The target was a winged helix DNA-binding domain-containing protein.

Its sequence: MKNPIENLNKIFDSRIRLGIMSAVMVNEGLNFNELKELIEVTDGNLASHLKTLEENEFIKVKKGFIGRKTNTTYSITKTGEKAFRTHLEALEQMIRKLG

The starting binder: NDEEEEEEILKILLHRLYKAAKSLYRLLRAVMEFIRKIRKREKEDGDDEDEEEEKILRKMYKAIIEIYIALLAILTPLLKYYYEMKEEREEEEQ

The two are predicted to dock like this:
Amino acid sequence: MKNPIENLNKIFDSRIRLGIMSAVMVNEGLNFNELKELIEVTDGNLASHLKTLEENEFIKVKKGFIGRKTNTTYSITKTGEKAFRTHLEALEQMIRKLG
Amino acid sequence: NDEEEEEEILKILLHRLYKAAKSLYRLLRAVMEFIRKIRKREKEDGDDEDEEEEKILRKMYKAIIEIYIALLAILTPLLKYYYEMKEEREEEEQ
Repeated sequence: MKNPIENLNKIFDSRIRLGIMSAVMVNEGLNFNELKELIEVTDGNLASHLKTLEENEFIKVKKGFIGRKTNTTYSITKTGEKAFRTHLEALEQMIRKLG
Repeated sequence: NDEEEEEEILKILLHRLYKAAKSLYRLLRAVMEFIRKIRKREKEDGDDEDEEEEKILRKMYKAIIEIYIALLAILTPLLKYYYEMKEEREEEEQ
């Protein structure tokens, strides 16, 4: 019998990446500071996790400006939404198997 | 025996944590829908009441999502622990 834990997406093993995906699932876009407010994390770690999610195509990055300041917005992709939903469904199945 | 009681308590905890997470997600979506509707009104005929209403809803959203993230972050390792414990016991029982 296979261990149901293997059905979980390892990209979401990180509390930080799980938090980022949770936030962008319900928001149309968040900037770096908004994500920092929701997740206990250092700037370097947040940037590294965002890069990982972008490399896996789970989020997309929109670069723009607010006045003279750059403003980078992170939002979920269709691939990311499917991956996160699949992960939540796997969690639900594990809970249902408990009885 | 103590192991069977501990396992049963853990099962109940897992079910309740998952149910709480689902309820929080539904509430989070509801709050975001209200925010979206207020933002639409603000673009068309914004006033001070709309601005204050959005501030309150944004505080609610922030509080709810922080709890939701915390629950999901706890739920996964706790599930892993339960299934690893269960697997070890099944191997011992043969």

All structures and binding effects here were model predictions, and experiments might show something different.

The first mutant, bearing L72F+L79F+E87M, was predicted to stick to the target far worse than the starting design. In the binder's second helix, Leu72 had rested against target Leu18 and Leu88, Leu79 had met target Met94 and Ile95, and Glu87 had hydrogen-bonded to target Asn3. The larger rings may have crowded these hydrophobic patches, but the mutant could not be placed reliably on the target, so no new contacts could be read. The starting design remained the template, meaning the best design so far, on which the next mutant was built.

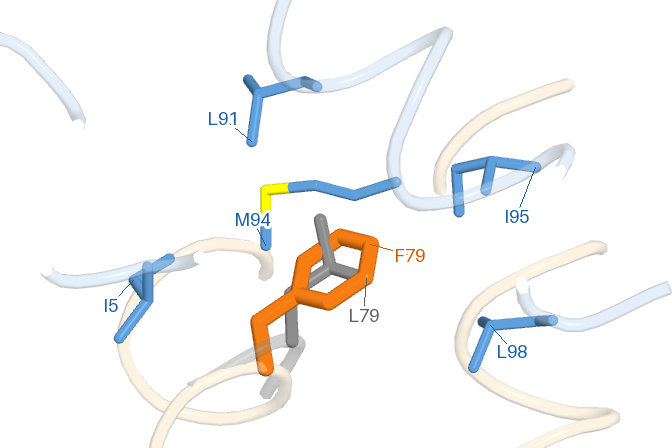
L79F is shown beside target Met94, Ile95 and Leu98, with the old side chain in gray, the new one in orange and target residues in blue. Here and below, any dashes link polar atoms that lie close in one sampled model; the discussion ignores those that don't recur across predictions.

For Y61F+I69V+Y83F, the predicted binding outlook was positive. All three replacements lay in the second helix. Binder position 61 traded a hydrogen bond to target Asn27 for nonpolar contact with target Val26 and Leu38, and position 69 shifted from target Gly19 to Arg15 and Leu18. Binder Phe83 lost the tyrosine's hydrogen bond to the target's Met94 backbone and its contact with Pro4 and Ile5, settling against target Met94, Lys97 and Leu98. Rings without hydroxyls may have suited these largely greasy surfaces, though no single replacement could be credited. This mutant became the template.

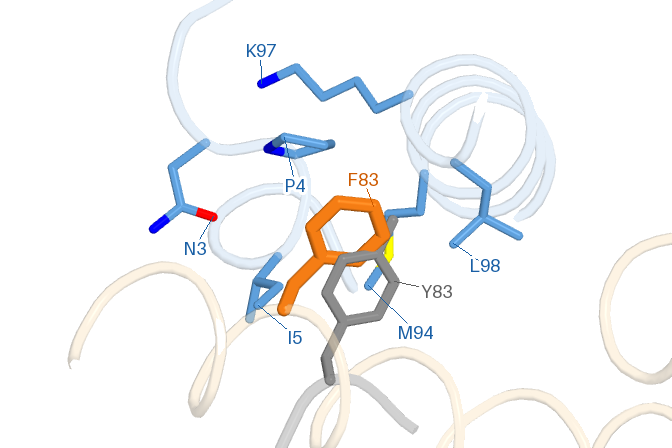
Y83F is shown with target Pro4, Ile5, Met94, Lys97 and Leu98.

With R36K, predicted binding held steady. Arg36, in the binder's first helix, had hydrogen-bonded to the backbone of target Val26, which the lysine only grazed. That bond apparently mattered little, and the template was kept.

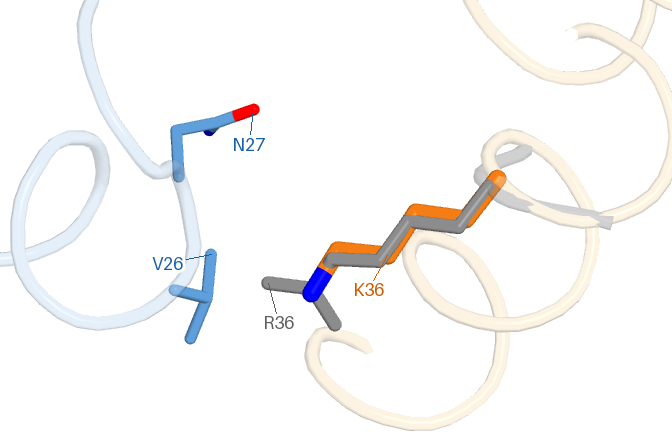
R36K is shown near target Val26 and Asn27.

The binder bearing K11R+M32Y was expected to stick about as well as the template. In the first helix, Lys11 had only brushed target Leu98, whereas arginine lay against it and hydrogen-bonded to the backbone of target Gly99. Binder Tyr32 kept the methionine's contact with target Asn27, adding target Val26 and a bond to the target's Glu28 backbone. Losses elsewhere, including the contact between binder His15 and target Ile95, may have offset these gains. Neither replacement was carried forward.

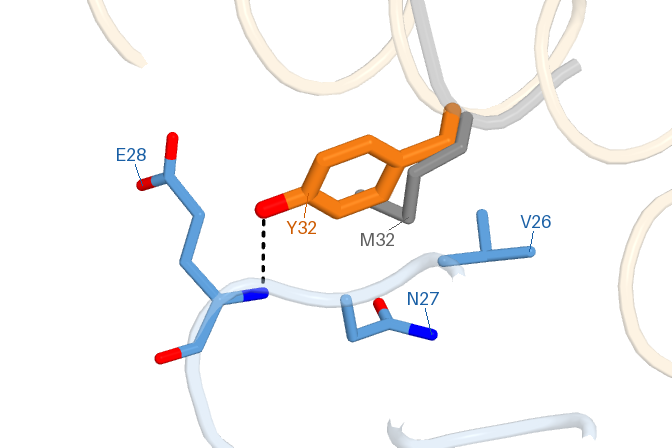
M32Y is shown with target Val26, Asn27 and Glu28.

The computed binding outlook for K62F+T76V was negative. Lys62, in the binder's second helix, had touched target Glu37 and Leu38 and donated a hydrogen bond to the Glu37 backbone. Phenylalanine, whose side chain has no donor, kept only the Leu38 contact. Binder position 76 met target Leu91 as either threonine or valine. Losing a polar side chain beside an acidic part of the target was a plausible cause, but the two replacements were never separated. The template stood.

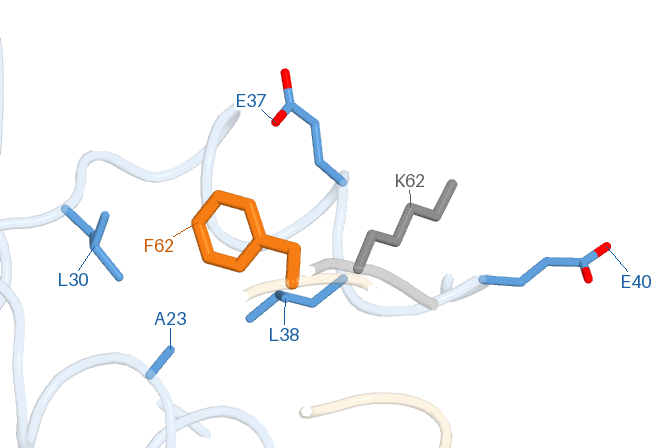
K62F is shown beside target Glu37, Leu38 and Glu40.

With K11R+R58P+F61I, modelled binding weakened. Binder Arg11 made the same contacts as in the earlier, neutral mutant, so suspicion fell on the second helix. There, Ile61 lost the ring's hold on target Val26 and Leu38, and Pro58 lost the arginine's faint contact with target Glu37. Proline also lacks the backbone NH that helps hold a helix together. Either replacement could have done the damage, and the mutant was set aside.

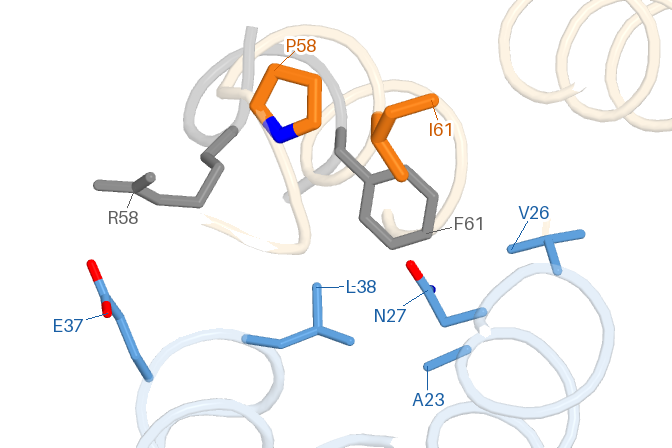
F61I and R58P are shown with target Val26, Asn27, Glu37 and Leu38.

The binder bearing M32H+I65L was predicted to stick better than the template. In the first helix, Met32 had simply leaned on target Asn27, while histidine touched target Val26 and Asn27 and hydrogen-bonded to Asn27 and Glu28. A compact polar ring seemed a good match for this polar loop. In the second helix, position 65 kept target Ser22 and exchanged target Ala23 for Leu38. Binder Arg36 also gained a salt bridge to target Glu28. The credit could not be divided, and both replacements entered the template.

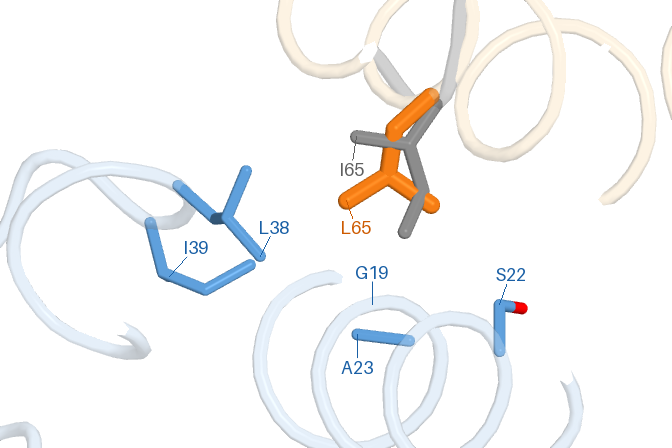
I65L is shown among target Ser22, Ala23 and Leu38.

For R36Q, the predicted binding outlook was neutral. Glutamine gave up that salt bridge to target Glu28 and found no lasting partner. Charge pairs near water often contribute little, because water solvates each charge well on its own, and that may have applied here. The template kept Arg36.

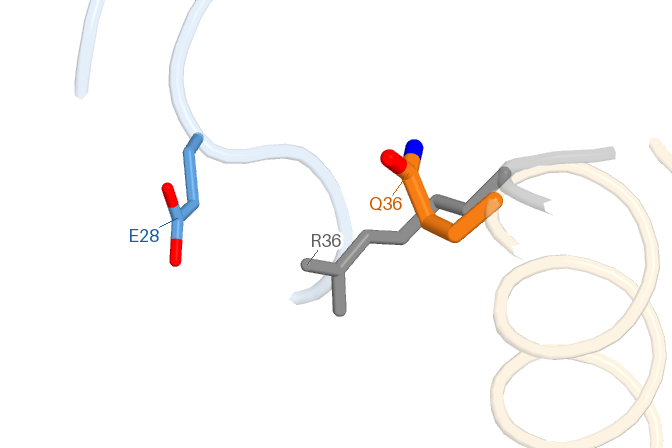
R36Q is shown with target Glu28.

With L79A, computed binding stayed about the same. Leu79, in the binder's second helix, had reached target Leu91, Met94, Ile95 and Leu98, and alanine reached only Met94. Losing so much hydrophobic contact would usually be costly. New contacts, such as binder Tyr18 with target Leu91 and binder Thr76 with target Leu8, may have compensated. The template kept its leucine.

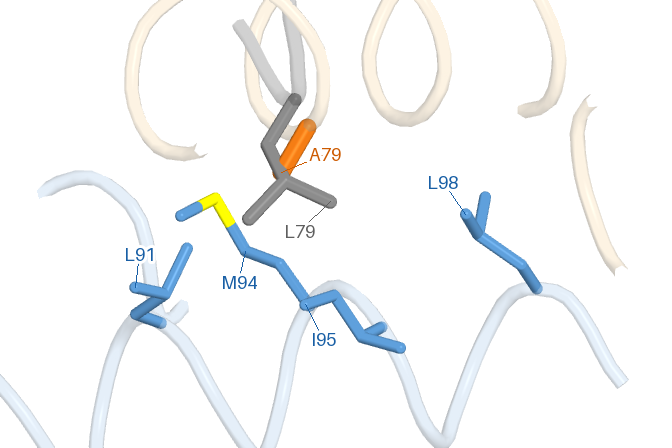
L79A is shown facing target Leu91, Met94, Ile95 and Leu98.

The binder bearing L72F+L79D+F83Y was expected to stick far worse than the template. These second-helix positions had covered target Leu18 and Leu88 and the hydrophobic stretch from target Leu91 to Leu98, and no trustworthy arrangement of the new complex emerged. Aspartate at binder position 79 would have put a charge against nonpolar side chains, probably a harsher change than the tolerated alanine. However, L72F had also been in the first mutant, and F83Y undid part of an earlier favorable set, so the cause remained open. None was kept.

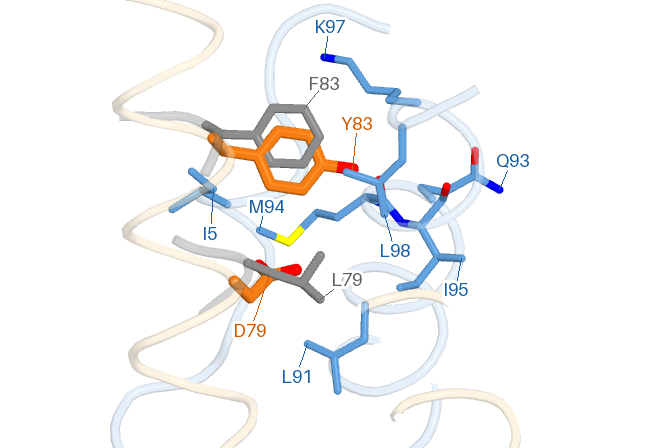
L79D and F83Y are laid onto the earlier design's pose, near target Leu91, Met94, Ile95 and Leu98.

The modelled binding outlook for L65Q+L72F was strongly negative. Binder Leu65 had nestled against target Ser22 and Leu38, whereas glutamine hydrogen-bonded to Ser22 and the target's Gly19 backbone. Binder Phe72 kept the leucine's partners, target Leu18 and Leu88, and added Leu91. These contacts alone did not explain so large a drop. Burying an amide may have cost more than its bonds repaid, or the ring may have fitted poorly. Every mutant containing L72F had fared far worse, although it was never tried alone. The template was unchanged.

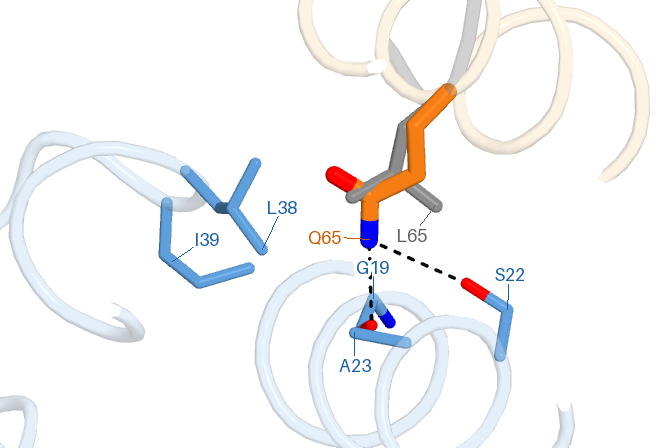
L65Q is shown with target Gly19, Ser22 and Leu38.

With K11T+K80H, predicted binding held level. In the template, first-helix Lys11 lay against target Leu98 and bonded to its backbone, but the shorter threonine only skimmed target Leu98 and Gly99. In the second helix, His80 kept target Ile5 and lost Leu8. Binder Tyr82 and Lys86 picked up hydrogen bonds to the target's Gly99 backbone, perhaps making up the difference. Both lysines stayed in the template.

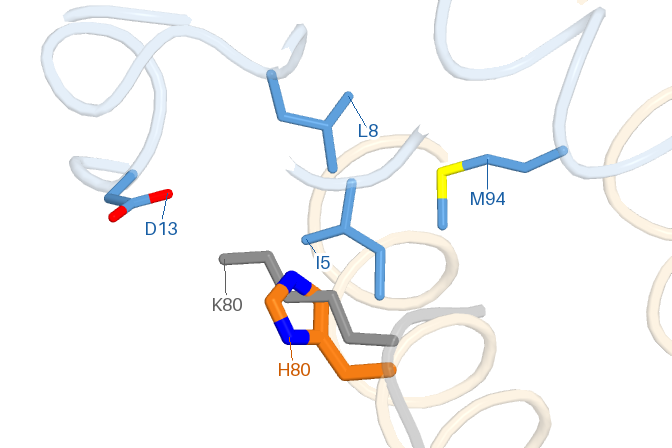
K80H is shown near target Ile5, Leu8 and Asp13.

The binder bearing R29M+R36N was computed to stick about as well as the template. In the first helix, Arg29 had rested on target Val26 while sitting near the like charge of target Arg85. Methionine removed that possible repulsion but also most of the contact, so the effects may have cancelled. Binder Asn36 lost the salt bridge to target Glu28, as glutamine had. Neither replacement was adopted.

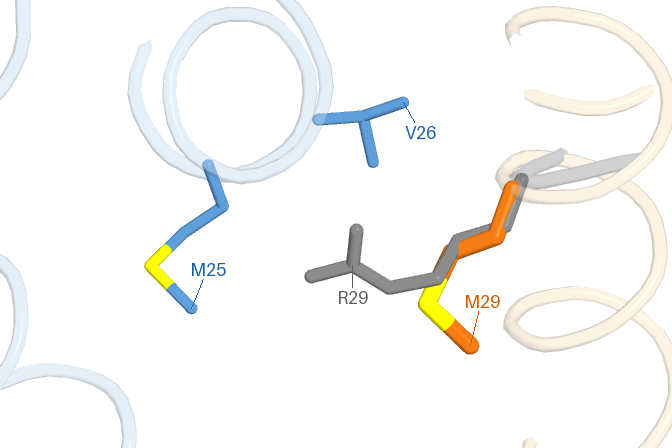
R29M is shown beside target Met25 and Val26.

For E54D, the expected binding outlook was neutral. Neither acid at this second-helix position made lasting contact with the target, so shortening the side chain while keeping its charge presumably left the interface alone. The template stayed as it was.

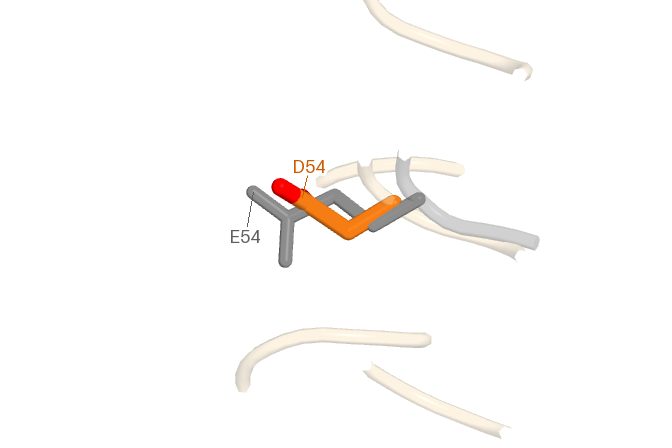
E54D is shown with no target residue close enough to be drawn.

With A73L, predicted binding improved. Ala73, in the binder's second helix, had scarcely reached target Arg15 and Leu18, while leucine pressed against both and against target Asp13. It probably filled spare room, since even charged residues offer carbon atoms for a nonpolar neighbor to lie on. Binder Val69 lost its contact with target Gly19, evidently an affordable price. Because this replacement came alone, the gain could be assigned to it, and it joined the template.

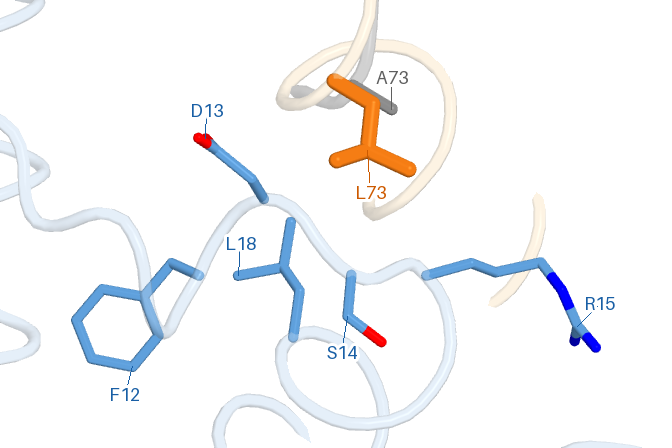
A73L is shown with target Asp13, Arg15 and Leu18.

The binder bearing Y18L+I67Q+L75M was predicted to hold on about as well as this new template. In the first helix, Leu18 lost the tyrosine's hydrogen bond to target Glu92 but still lay against target Glu92 and Ile95. In the second, position 67 had no lasting target contact before or after, and position 75 went from grazing target Ile95 to resting on Leu91. The exchanges seemed to balance, and none was carried forward.

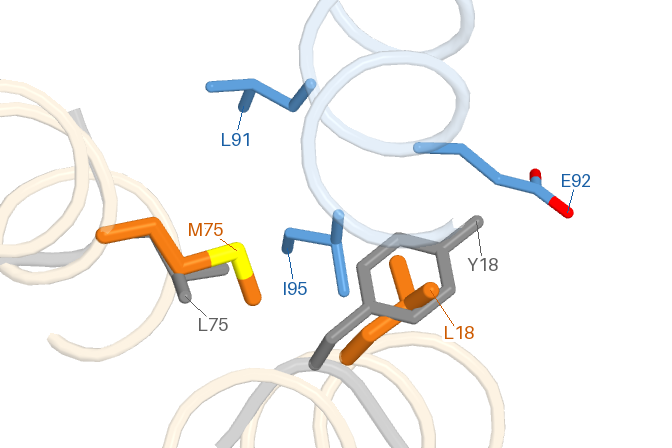
Y18L and L75M are shown with target Leu91, Glu92 and Ile95.

For Y18L alone, the computed binding outlook was also neutral. Again the side chain stayed against target Glu92 and Ile95 without its hydrogen bond, while binder Lys22 formed a salt bridge to target Glu92. Binder Leu14 and His15 gained interactions with target Ile95, as binder His15 and Leu79 slipped off target Leu98. The tyrosine's bond thus looked replaceable, and the other two replacements in the previous mutant appeared to have had little net effect. The template kept Tyr18.

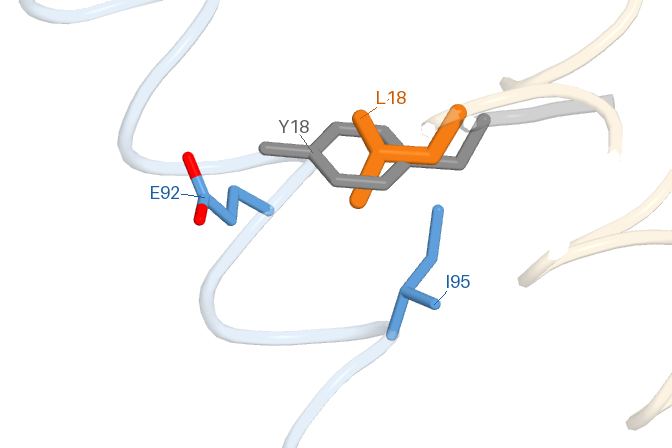
Y18L is shown beside target Glu92 and Ile95.

With K62S+E66A, modelled binding held steady. In the second helix, Ser62 still touched target Leu38 and hydrogen-bonded to its backbone, where lysine had bonded to that of target Glu37. Binder Ala66 lost only the glutamate's glancing contact with target Leu38. Set beside the mutant containing K62F, this hinted that a polar side chain at binder position 62 mattered more than a positive charge, though neither replacement was tested alone. The template was retained.

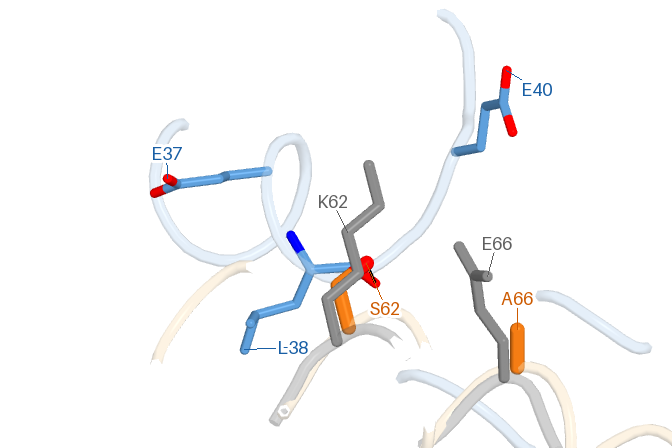
K62S and E66A are shown with target Glu37, Leu38 and Glu40.

The best design overall therefore carried M32H+Y61F+I65L+I69V+A73L+Y83F. It was predicted to bind far better than the starting design, with a confidently modelled interface.

Its sequence: NDEEEEEEILKILLHRLYKAAKSLYRLLRAVHEFIRKIRKREKEDGDDEDEEEEKILRKMFKAILEIYVALLLILTPLLKYYFEMKEEREEEEQ

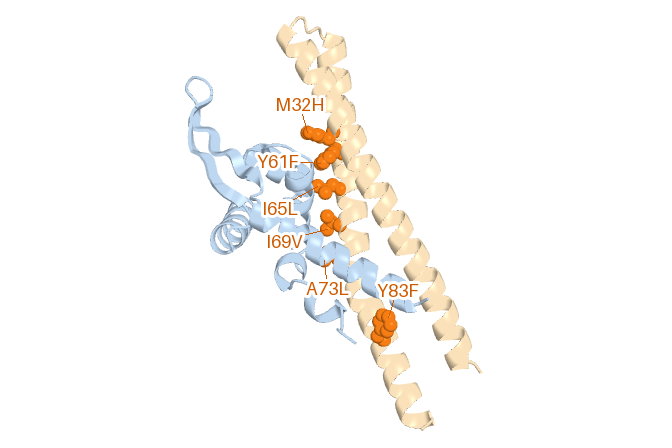
The whole final complex is shown with the target in pale blue, the binder in pale orange and the side chains that differ from the start as orange spheres.

So what did this target want? The predictions favored a long, mostly hydrophobic face on the binder's second helix. At its center, binder Val69, Leu72 and Leu73 gathered around target Leu18, and enlarging position 73 from alanine to leucine was the one gain traced to a single replacement. On one side, binder Phe61 covered target Val26 and Leu38, while binder Leu65 and Tyr68 met target Ser22. On the other, binder Leu79, Tyr82 and Phe83 covered the patch formed by target Met94, Ile95 and Leu98, helped by Leu14, His15 and Tyr18 from the binder's first helix.

Around that face, the favored designs had side chains able to hydrogen-bond: histidine at binder position 32 for the target's Asn27 and Glu28, and lysine at 62 for the target backbone, with serine tolerated there. Binder positions 11, 18, 29, 36, 54 and 80 accepted other residues without predicted benefit, and 79 accepted alanine.

The warnings were less certain, because each came from combined replacements. The predictions disfavored binders with a negative charge at 79, a polar amide at 65, isoleucine in place of the ring at 61, proline at 58 or phenylalanine at 62, and most consistently those with phenylalanine in place of leucine at 72.